# Side-chain substitutions in a minibinder against a Piscinibacter SRPBCC domain-containing protein

Target, an SRPBCC domain-containing protein from Piscinibacter: MKDDVPPPVQRQVRVALPPARAFELFTRQMGRWWPFRGHSCFDAEACDVLFDGRVGGEVTELARDGRRMTWGVLVEWQPPDGFAMRWHPGLDAAEATLLRVRFTAAADGGTEVAIHHSGWEARGAAAAEKRDQYDQGWPAALAVFAGYAAQADTRAGLQEPLQ

Starting design, a 72-residue minibinder: SFGFRKLTPEQEELKKEIKARALEYLEENGIDPLFHMANVDAGLIPWLREKGYDPEEAYNEVVEYIKELEER

Computed backbone of the complex, before any changes:
């Protein structure tokens, strides 16, 4: 059983923001950057993602018309260092995989944002296929996040002029 | 759904055409492309696989999506 489990998806991106800012943008501002088209329960009608930031809190997708759909439940909530959640958008909770996101300070004052997505055995016969789909999806989502973070850095003027 | 699927050669060519036009739109409107093009790129695959848009319909959908991103 365990020997046939697909490996975790492990992907990362570097952003110029410090960890507390990167964490805030990733979680509290996810509705502003998440690529909802093709990667959500409500697609074109999706407008936000809400984190109930506590162990046991839900992460919830919202549609413009007020419909809601859970993405899963937080099992770790450790701002600004990271979070983990059971991940099952559109599925029963029994099919949940485990998503962990870590925010690690880089020597240059920026942050490495790292995805570790495991537990694919919960998807049964579809485990390898779903794992491989996310192995393609997470780099795309992280590229969107990195673009959003770069805009936030420039707009906020977080870099001080050299004197 | 979440994740990426393969595109046909016709869909790959359409994707390239639409991305080039979207980049022109962003430049004409003074919008930094990094975030917007990554978001467009992430979303195009579902549209091309499911909708079968002709190039003008697909491009119009992309422009409306860019406007939505600007309103967030």
């Amino acid at each position: 059983m365990k020997d046939d489990v697909p490996p975790p998806v492990q992907r990362q991106v570097r952003v110029a923001l410090p960890p507390a800012r990167a964490f805030e943008l990733f979680t509290r501002q996810m509705g502003r950057w998440w690529p909802f088209r093709g990667h959500s329960c409500f697609d074109a009608e999706a407008c936000d993602v809400l984190f109930d930031g506590r162990v046991g809190g839900e992460v919830t997708e919202l549609a413009r018309d007020g419909r809601r759909m859970t993405w899963g439940v937080l099992v770790e909530w450790q701002p600004p260092d990271g979070f983990a959640m059971r991940w099952h958008p559109g599925l029963d909770a029994a099919e949940a995989t485990l998503l962990r996101v870590r925010f690690t300070a880089a020597a240059d004052g920026g942050t490495e944002v790292a995805i570790h997505h495991s537990g694919w055995e919960a998807r049964g016969a579809a485990a390898a296929e779903k794992r491989d789909q996310y192995d393609q999806g997470w780099p795309a989502a992280l590229a969107v996040f990195a673009g959003y973070a770069a805009q936030a850095d420039t707009r906020a003027g977080l870099q001080e002029p050299l004197q | 759904s979440f994740g990426f699927r393969k595109l046909t050669p016709e869909q790959e060519e359409l994707k390239k055409e639409i991305k080039a036009r979207a980049l022109e739109y962003l430049e004409e409107n003074g919008i930094d492309p990094l975030f917007h093009m990554a978001n467009v790129d992430a979303g195009l695959i579902p549209w091309l696989r499911e909708k079968g848009y002709d190039p003008e319909e697909a491009y119009n959908e992309v422009v409306e999506y860019i406007k939505e991103l600007e309103e967030r």

The site combines a loop of the target, from Trp34 to Cys41, with a helical surface that includes Ala140, Val144 and Gly147. In the starting design, binder Phe2 and Phe4 lie beside target His39, the binder's second helix rests on the helical surface, and its third and fourth helices meet target Arg37. Every structure and every binding outcome described here is a computational prediction, not a measurement. Each trial is compared with the parent, the best design up to that point.

Trial 1. With F4M and L34M, the design is predicted to bind far worse. In the parent, binder Phe4 lies against target His39 and Gly137, and binder Leu34 covers target Gly147. Methionine is also nonpolar, but its flexible chain may cover these surfaces less well than a ring or a branched side chain. The variant has no reliable placement, and the effects of the two substitutions cannot be separated.

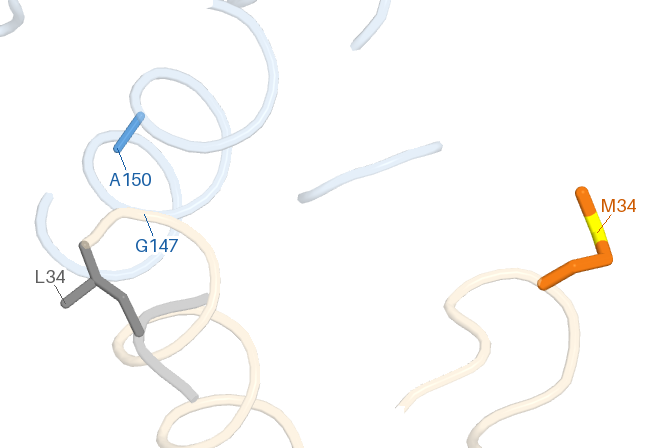
L34M near target Gly147 and Ala150, with the variant laid onto the parent's pose; in the close-ups the old side chain is gray, the new one orange and the target's residues blue. Dashes in these pictures mark polar contacts in a single prediction; the text counts only contacts that most of the models share.

Trial 2. The pair F2Y and F35L makes predicted binding much worse. Binder Phe2 occupies a largely aromatic pocket formed by target Trp34, His39, Ser40, Trp71, Trp87 and Pro89. Binder Phe35 lies among target Trp33, Val144, Gly147, Tyr148 and Gln151. Tyrosine adds a hydroxyl that the first site may not accommodate, while leucine removes the flat ring from the second. Either could explain why no dependable complex emerges.

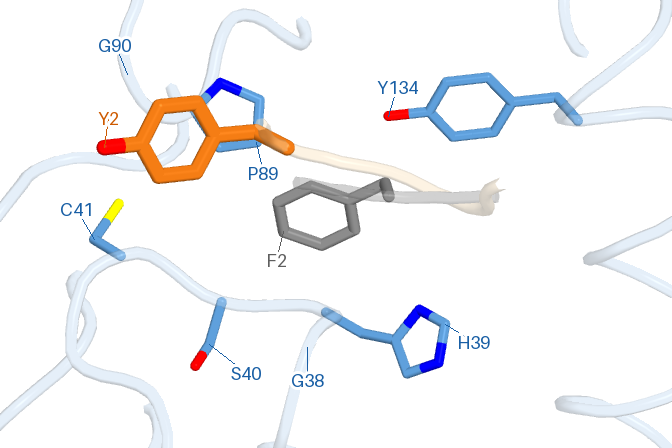
F2Y with target His39, Ser40, Pro89 and Tyr134 among the surrounding residues.

Trial 3. Combining F2Q, D32T and P46T gives a design predicted to bind worse. Binder Gln2 loses the tryptophan and proline contacts of Phe2 and only grazes target His39, Ser40, Lys130, Gln133 and Tyr134. Binder position 32 stays free of the target, and Thr46 loses the proline's faint contact with target Gly38. Hydrogen bonds from binder Asn39 and Arg72 to the backbone of target Trp33 and Trp34, respectively, also disappear. A polar amide in a nonpolar pocket is the likeliest cause.

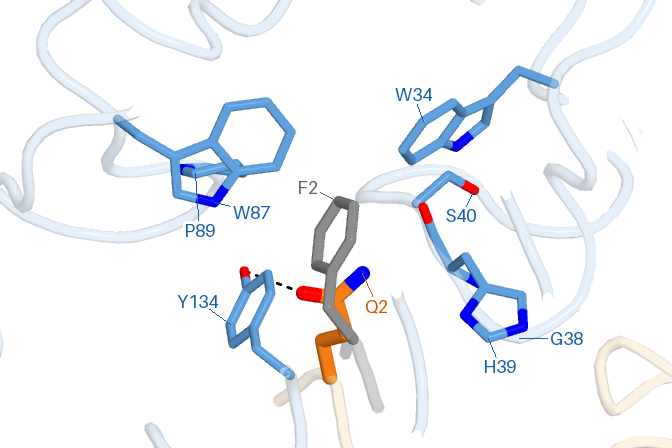
F2Q beside target Trp34, His39, Trp87 and Pro89.

Trial 4. A38L with E68R is predicted to bind far worse. Binder Ala38 fits against target Ala143 and Val144, where a leucine may find too little room. Binder Glu68 forms a salt bridge with target Arg37, so an arginine here would face a charge of its own sign. The variant cannot be placed with confidence, leaving both crowding and repulsion as possible causes.

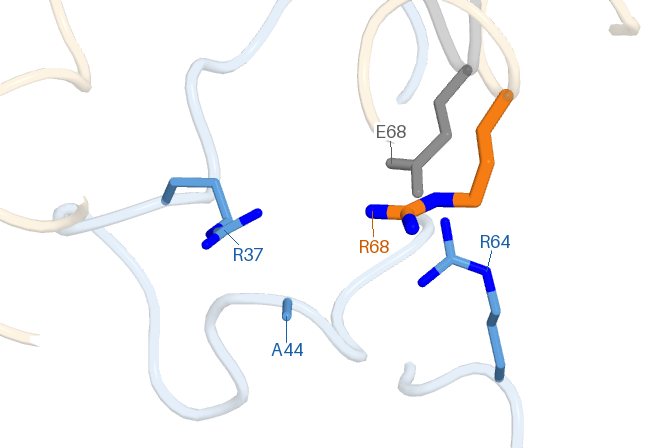
E68R near target Arg37, Ala44 and Arg64.

Trial 5. The design carrying L34E, H36Y and N39Q is predicted to bind better, and becomes the parent. Binder Glu34 rests on target Gly147 as leucine did, and binder Tyr36, like histidine, just brushes target Gln151. Binder Gln39 keeps the hydrogen bond to the backbone of target Trp33 and the packing against Pro35 and Val144. Binder Arg72 loses its hydrogen bond to target Trp34. These contacts do not explain the gain, although they show that the longer amide can do the asparagine's job.

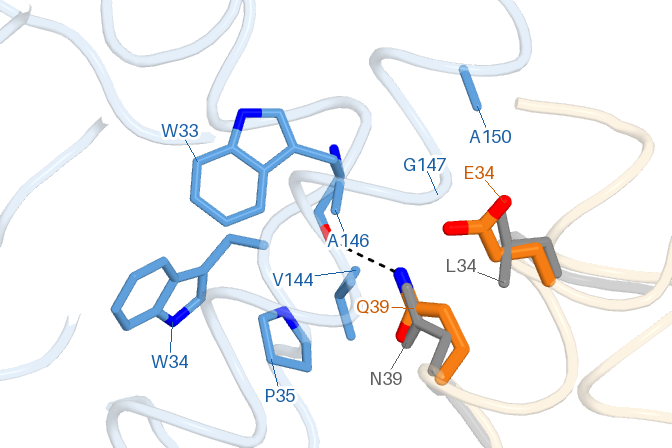
N39Q and L34E with target Trp33, Pro35, Val144 and Gly147.

Trial 6. After A38V and A42L, predicted binding is far worse. In the parent, binder Ala38 meets target Ala143 and Val144, while binder Ala42 touches target Pro35 and hydrogen-bonds through its backbone to target His39. Alanines allow such close approaches, and larger side chains could hold the surfaces apart. The variant has no credible pose. As in trial 4, position 38 is enlarged alongside another substitution, so its share is uncertain.

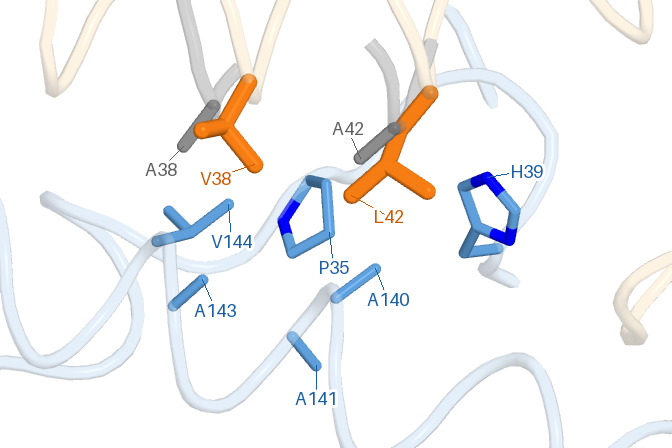
A42L and A38V facing target Pro35, His39, Ala143 and Val144.

Trial 7. F2Y together with E34S is predicted to bind worse. Binder Tyr2 gives up the pocket contacts with target Trp71, Trp87 and Pro89, keeping only glancing ones with Gly38, His39 and Lys130. Neighbouring binder Ser1 loses its backbone hydrogen bonds to target His39 and Ser40. The short Ser34 scarcely reaches target Gly147 and Ala150. Here and in trial 2, the pocket may be rejecting the hydroxyl, though weaker packing at position 34 could contribute.

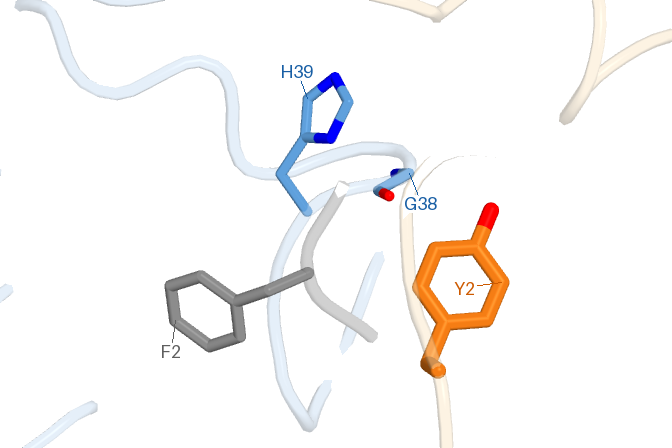
F2Y near target Gly38 and His39, with the old binder laid onto the new pose.

Trial 8. The substitutions F4Q, Y36V and Y65F yield a design predicted to bind much worse. Binder Phe4 covers target His39, Gly137 and Ala140 in the parent, a patch that a polar glutamine probably suits poorly. Binder Tyr36 is marginal, beside target Gln151, and binder Tyr65 lies against target Arg37. Phenylalanine retains that ring but lacks the hydroxyl. With no trustworthy pose for the variant, Phe4 remains only a suspect.

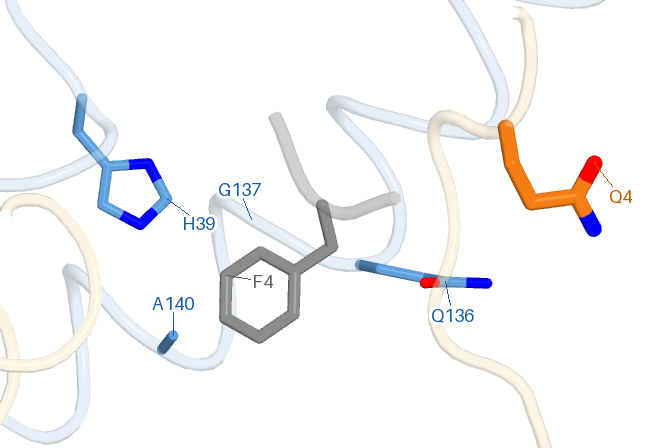
F4Q near target His39, Gln136, Gly137 and Ala140, with the variant laid onto the parent's pose.

Trial 9. Predicted binding is far worse with F35I and P46D, and no reliable complex is found. Isoleucine branches close to the backbone and may not span the surface that binder Phe35 covers, from target Trp33 to Tyr148 and Gln151. Binder Pro46 contacts target Arg37 and Gly38 in the parent. Aspartate might be expected to suit the arginine, but any such attraction is insufficient in this combination.

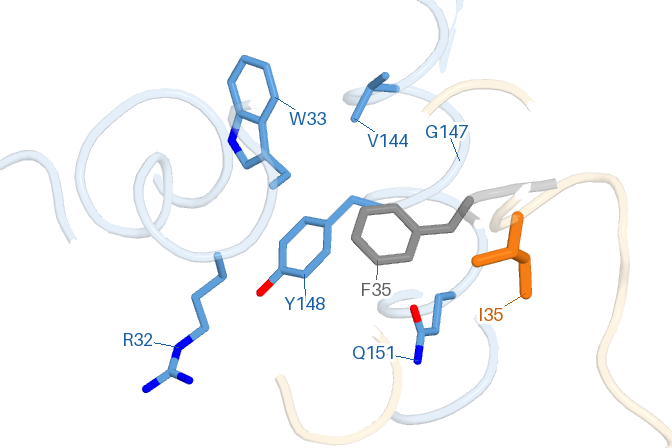
F35I among target Trp33, Val144, Gly147, Tyr148 and Gln151.

Trial 10. With Q11E and E71A, the design is predicted to bind better, and both pass into the parent. Neither binder position, in the first and fourth helices, has a stable contact with the target before or after, so contacts offer no explanation. Alanine favors helices and the pair relocates a negative charge, which might affect the binder's own fold.

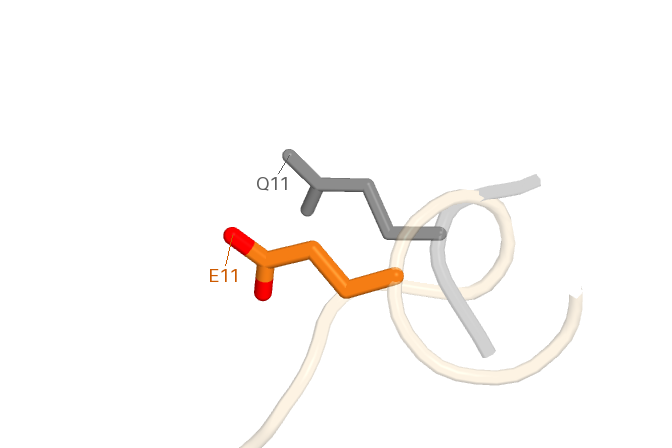
Q11E, with no target residue close enough to be drawn.

Trial 11. F4L, G43W and Y65W together are predicted to bind far worse. Binder Leu4 keeps target Gln136 and gains a backbone hydrogen bond to Gln133, but loses the phenylalanine's contacts with His39 and Ala140. Binder Trp43 presses on target Pro35, whereas glycine lightly touched Arg37 and His39. Binder Trp65 still meets target Arg37, and binder Ser1 loses its backbone bond to target Ser40. The new contacts may reflect a displaced amino terminus and a crowded loop more than an improved fit.

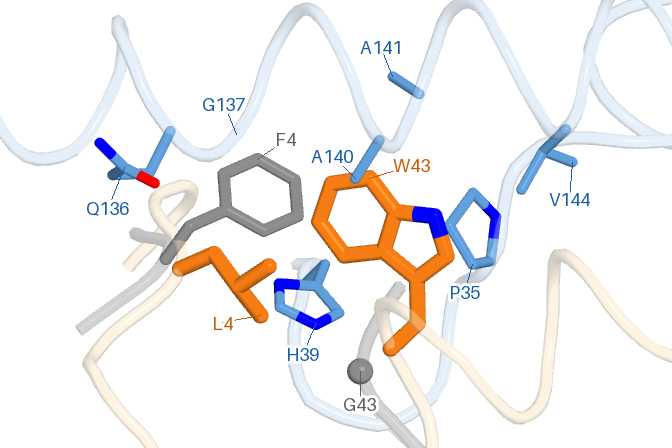
F4L and G43W with target Pro35, His39, Gln136 and Ala140.

Trial 12. The pair E27K and D32N is predicted to bind better and is carried forward. Binder position 27, in the first helix, remains away from the target. Binder Asn32, in a loop, makes a faint contact with target Gln151 that aspartate did not. That hardly explains the gain. Both substitutions make the binder less negative, which may matter, but neither is tested alone.

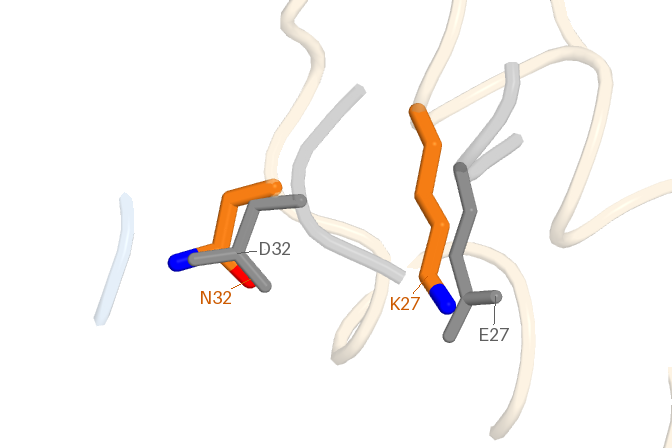
D32N and E27K, with no target residue near enough to be drawn.

Trial 13. F2A with R72K makes predicted binding worse. Binder Ala2 has no lasting contact with the target, leaving the aromatic pocket unfilled. Binder Lys72 keeps the arginine's hydrogen bond to the backbone of target Gly31, exchanges the bond to Arg32 for one to Cys47, and no longer sits near the like-charged Arg64. Target Ala140 loses binder Phe4 and gains binder Ala42. The vacated pocket is the most plausible cost.

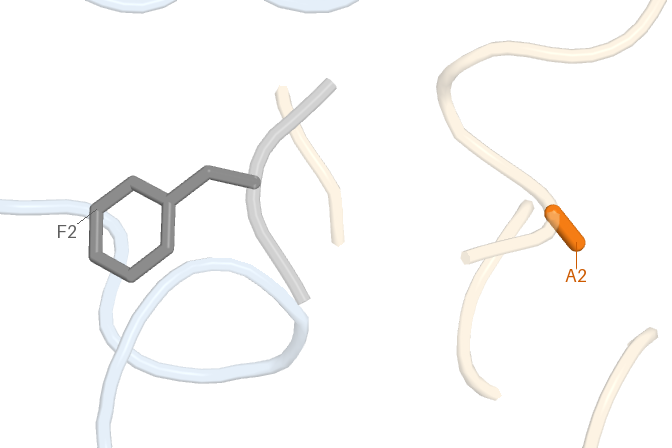
F2A, with the old binder laid onto the new pose and no target residue close enough to be drawn.

Trial 14. The design with K6V, L23E and E70Q is predicted to bind worse. None of these binder positions holds a contact with the target in either design. However, binder Leu44 loses target Arg37, and binder Trp47 loses target Gly38 and Ala44. The effect seems indirect: if Leu23 helps pack the binder's helices, a charge there could shift the third helix.

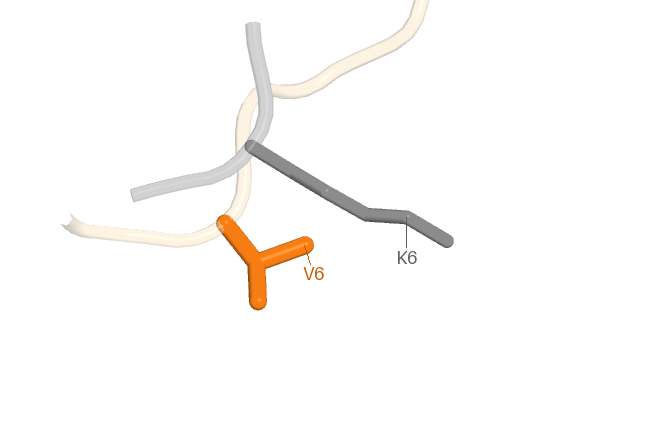
K6V, with no target residue within drawing range.

Trial 15. A design combining F2Q, E34V and F35S is predicted to bind far worse. It removes both the binder ring in the pocket at target Trp71 and Trp87 and the ring beside target Trp33 and Tyr148, and alters the side chain over target Gly147. No convincing pose remains. F2Q also appears in the milder loss of trial 3, which suggests, despite the different parent, that the substitutions at positions 34 and 35 add to the damage.

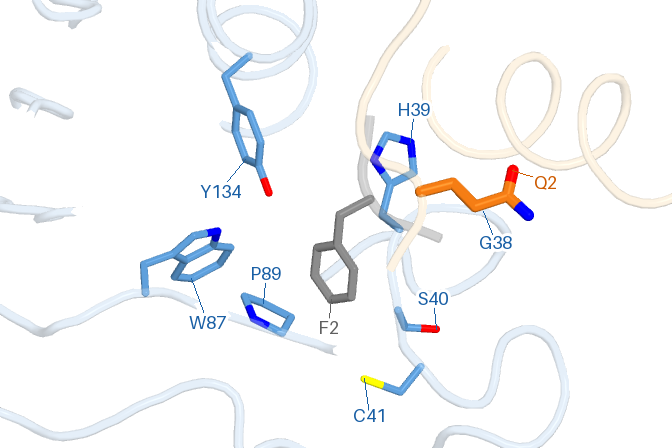
F2Q with target His39, Ser40, Trp87, Pro89 and Tyr134.

Trial 16. K16E and D41N leave the design predicted to bind worse. Binder position 16 stays clear of the target, and Asn41 loses the aspartate's slight contact with target Ala140. Binder Phe2 gains target Tyr134, while binder Trp47 again loses target Gly38 and Ala44. The substituted residues' own contacts explain little, though altered charges within the binder might move Trp47.

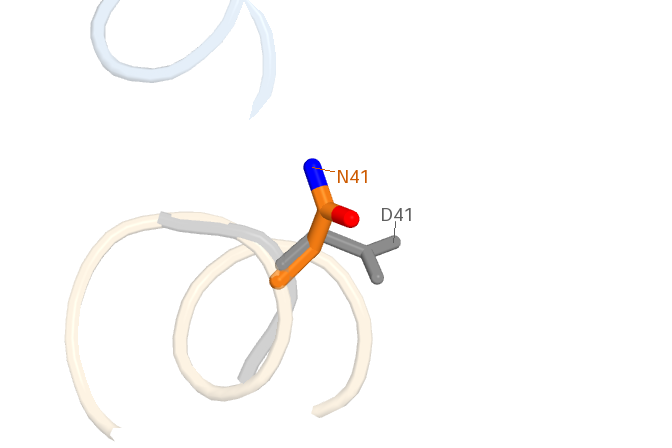
D41N, with no target residue close enough to be shown.

Trial 17. With F2I, L44I and E68D, the design is predicted to bind worse. Binder Ile2 stays in the pocket, losing target Ser40 but adding Trp34 and Tyr134, with a backbone hydrogen bond to the latter. Binder Ile44 meets target Arg37 as leucine did. Binder Asp68, however, loses the glutamate's salt bridges to target Arg37 and Arg64, and binder Phe4 leaves target Ala140. Aspartate has the same charge but is probably too short, a plausible though unisolated cause.

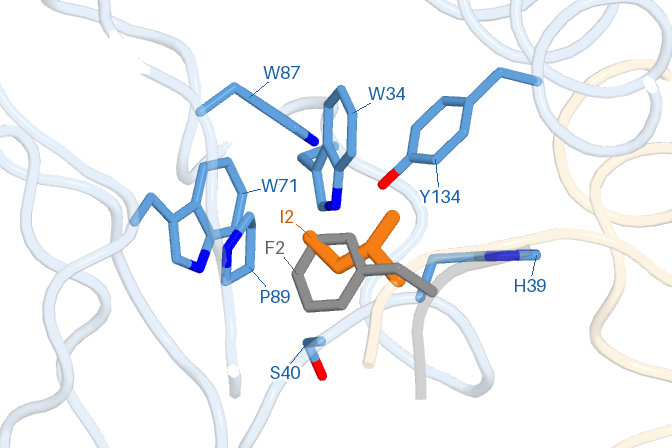
F2I among target Trp34, His39, Trp71, Trp87, Pro89 and Tyr134.

Trial 18. Predicted binding becomes much worse with F35P and Q39H. Binder Pro35 retains target Gly147 and Gln151 but loses Trp33, Val144 and Tyr148. Binder His39 lies against target Pro35 and Val144 without the glutamine's hydrogen bond to the Trp33 backbone. Binder Glu34 leaves target Gly147, and binder Ala42 replaces Phe4 on target Ala140. Both links to target Trp33 are thus gone, and proline may also distort the second helix.

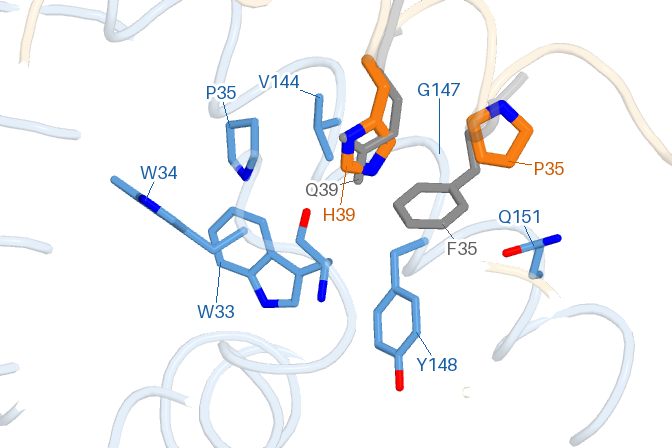
F35P and Q39H with target Trp33, Pro35, Val144 and Tyr148.

The best design is the parent established in trial 12, carrying Q11E, E27K, D32N, L34E, H36Y, N39Q and E71A. It is predicted to bind far better than the starting design, with a confidently modelled interface.

Final design: SFGFRKLTPEEEELKKEIKARALEYLKENGINPEFYMAQVDAGLIPWLREKGYDPEEAYNEVVEYIKELEAR

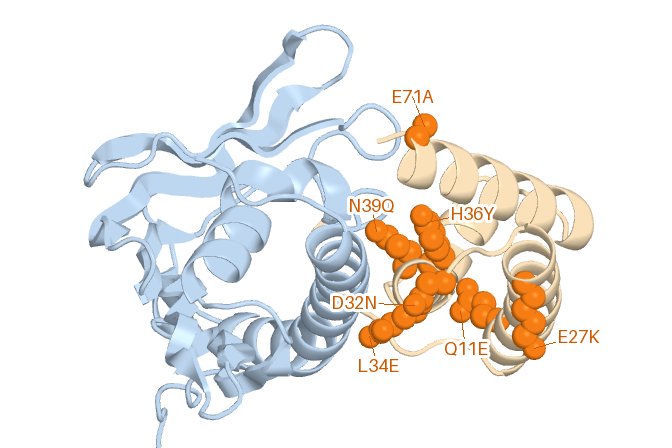
The final complex, with the target pale blue, the binder pale orange and the side chains that differ from the start as orange spheres.

The predictions favor a binder that keeps three phenylalanines: Phe2 in the pocket lined by target Trp71, Trp87 and Pro89, Phe4 across target His39 and Ala140, and Phe35 against target Trp33, Val144 and Tyr148. Every trial replacing one of them fares worse, although always with other substitutions present. Small residues are favored at binder positions 38 and 42, and probably 43, where the surfaces come close. An amide at binder position 39, glutamine in the best design, reaches the backbone of target Trp33, and glutamate at position 34 can cover target Gly147. Target Arg37 is best met by binder Leu44, Trp47 and Tyr65, with a glutamate at position 68 long enough to reach both Arg37 and Arg64.

The predictions disfavor polar or very small replacements for the rings, bulk at the close approaches, and a shortened or positive side chain at position 68. The gains all preserve the main contacts and alter mostly peripheral residues. Such residues still need care, since substitutions away from the target also accompany losses in predicted binding.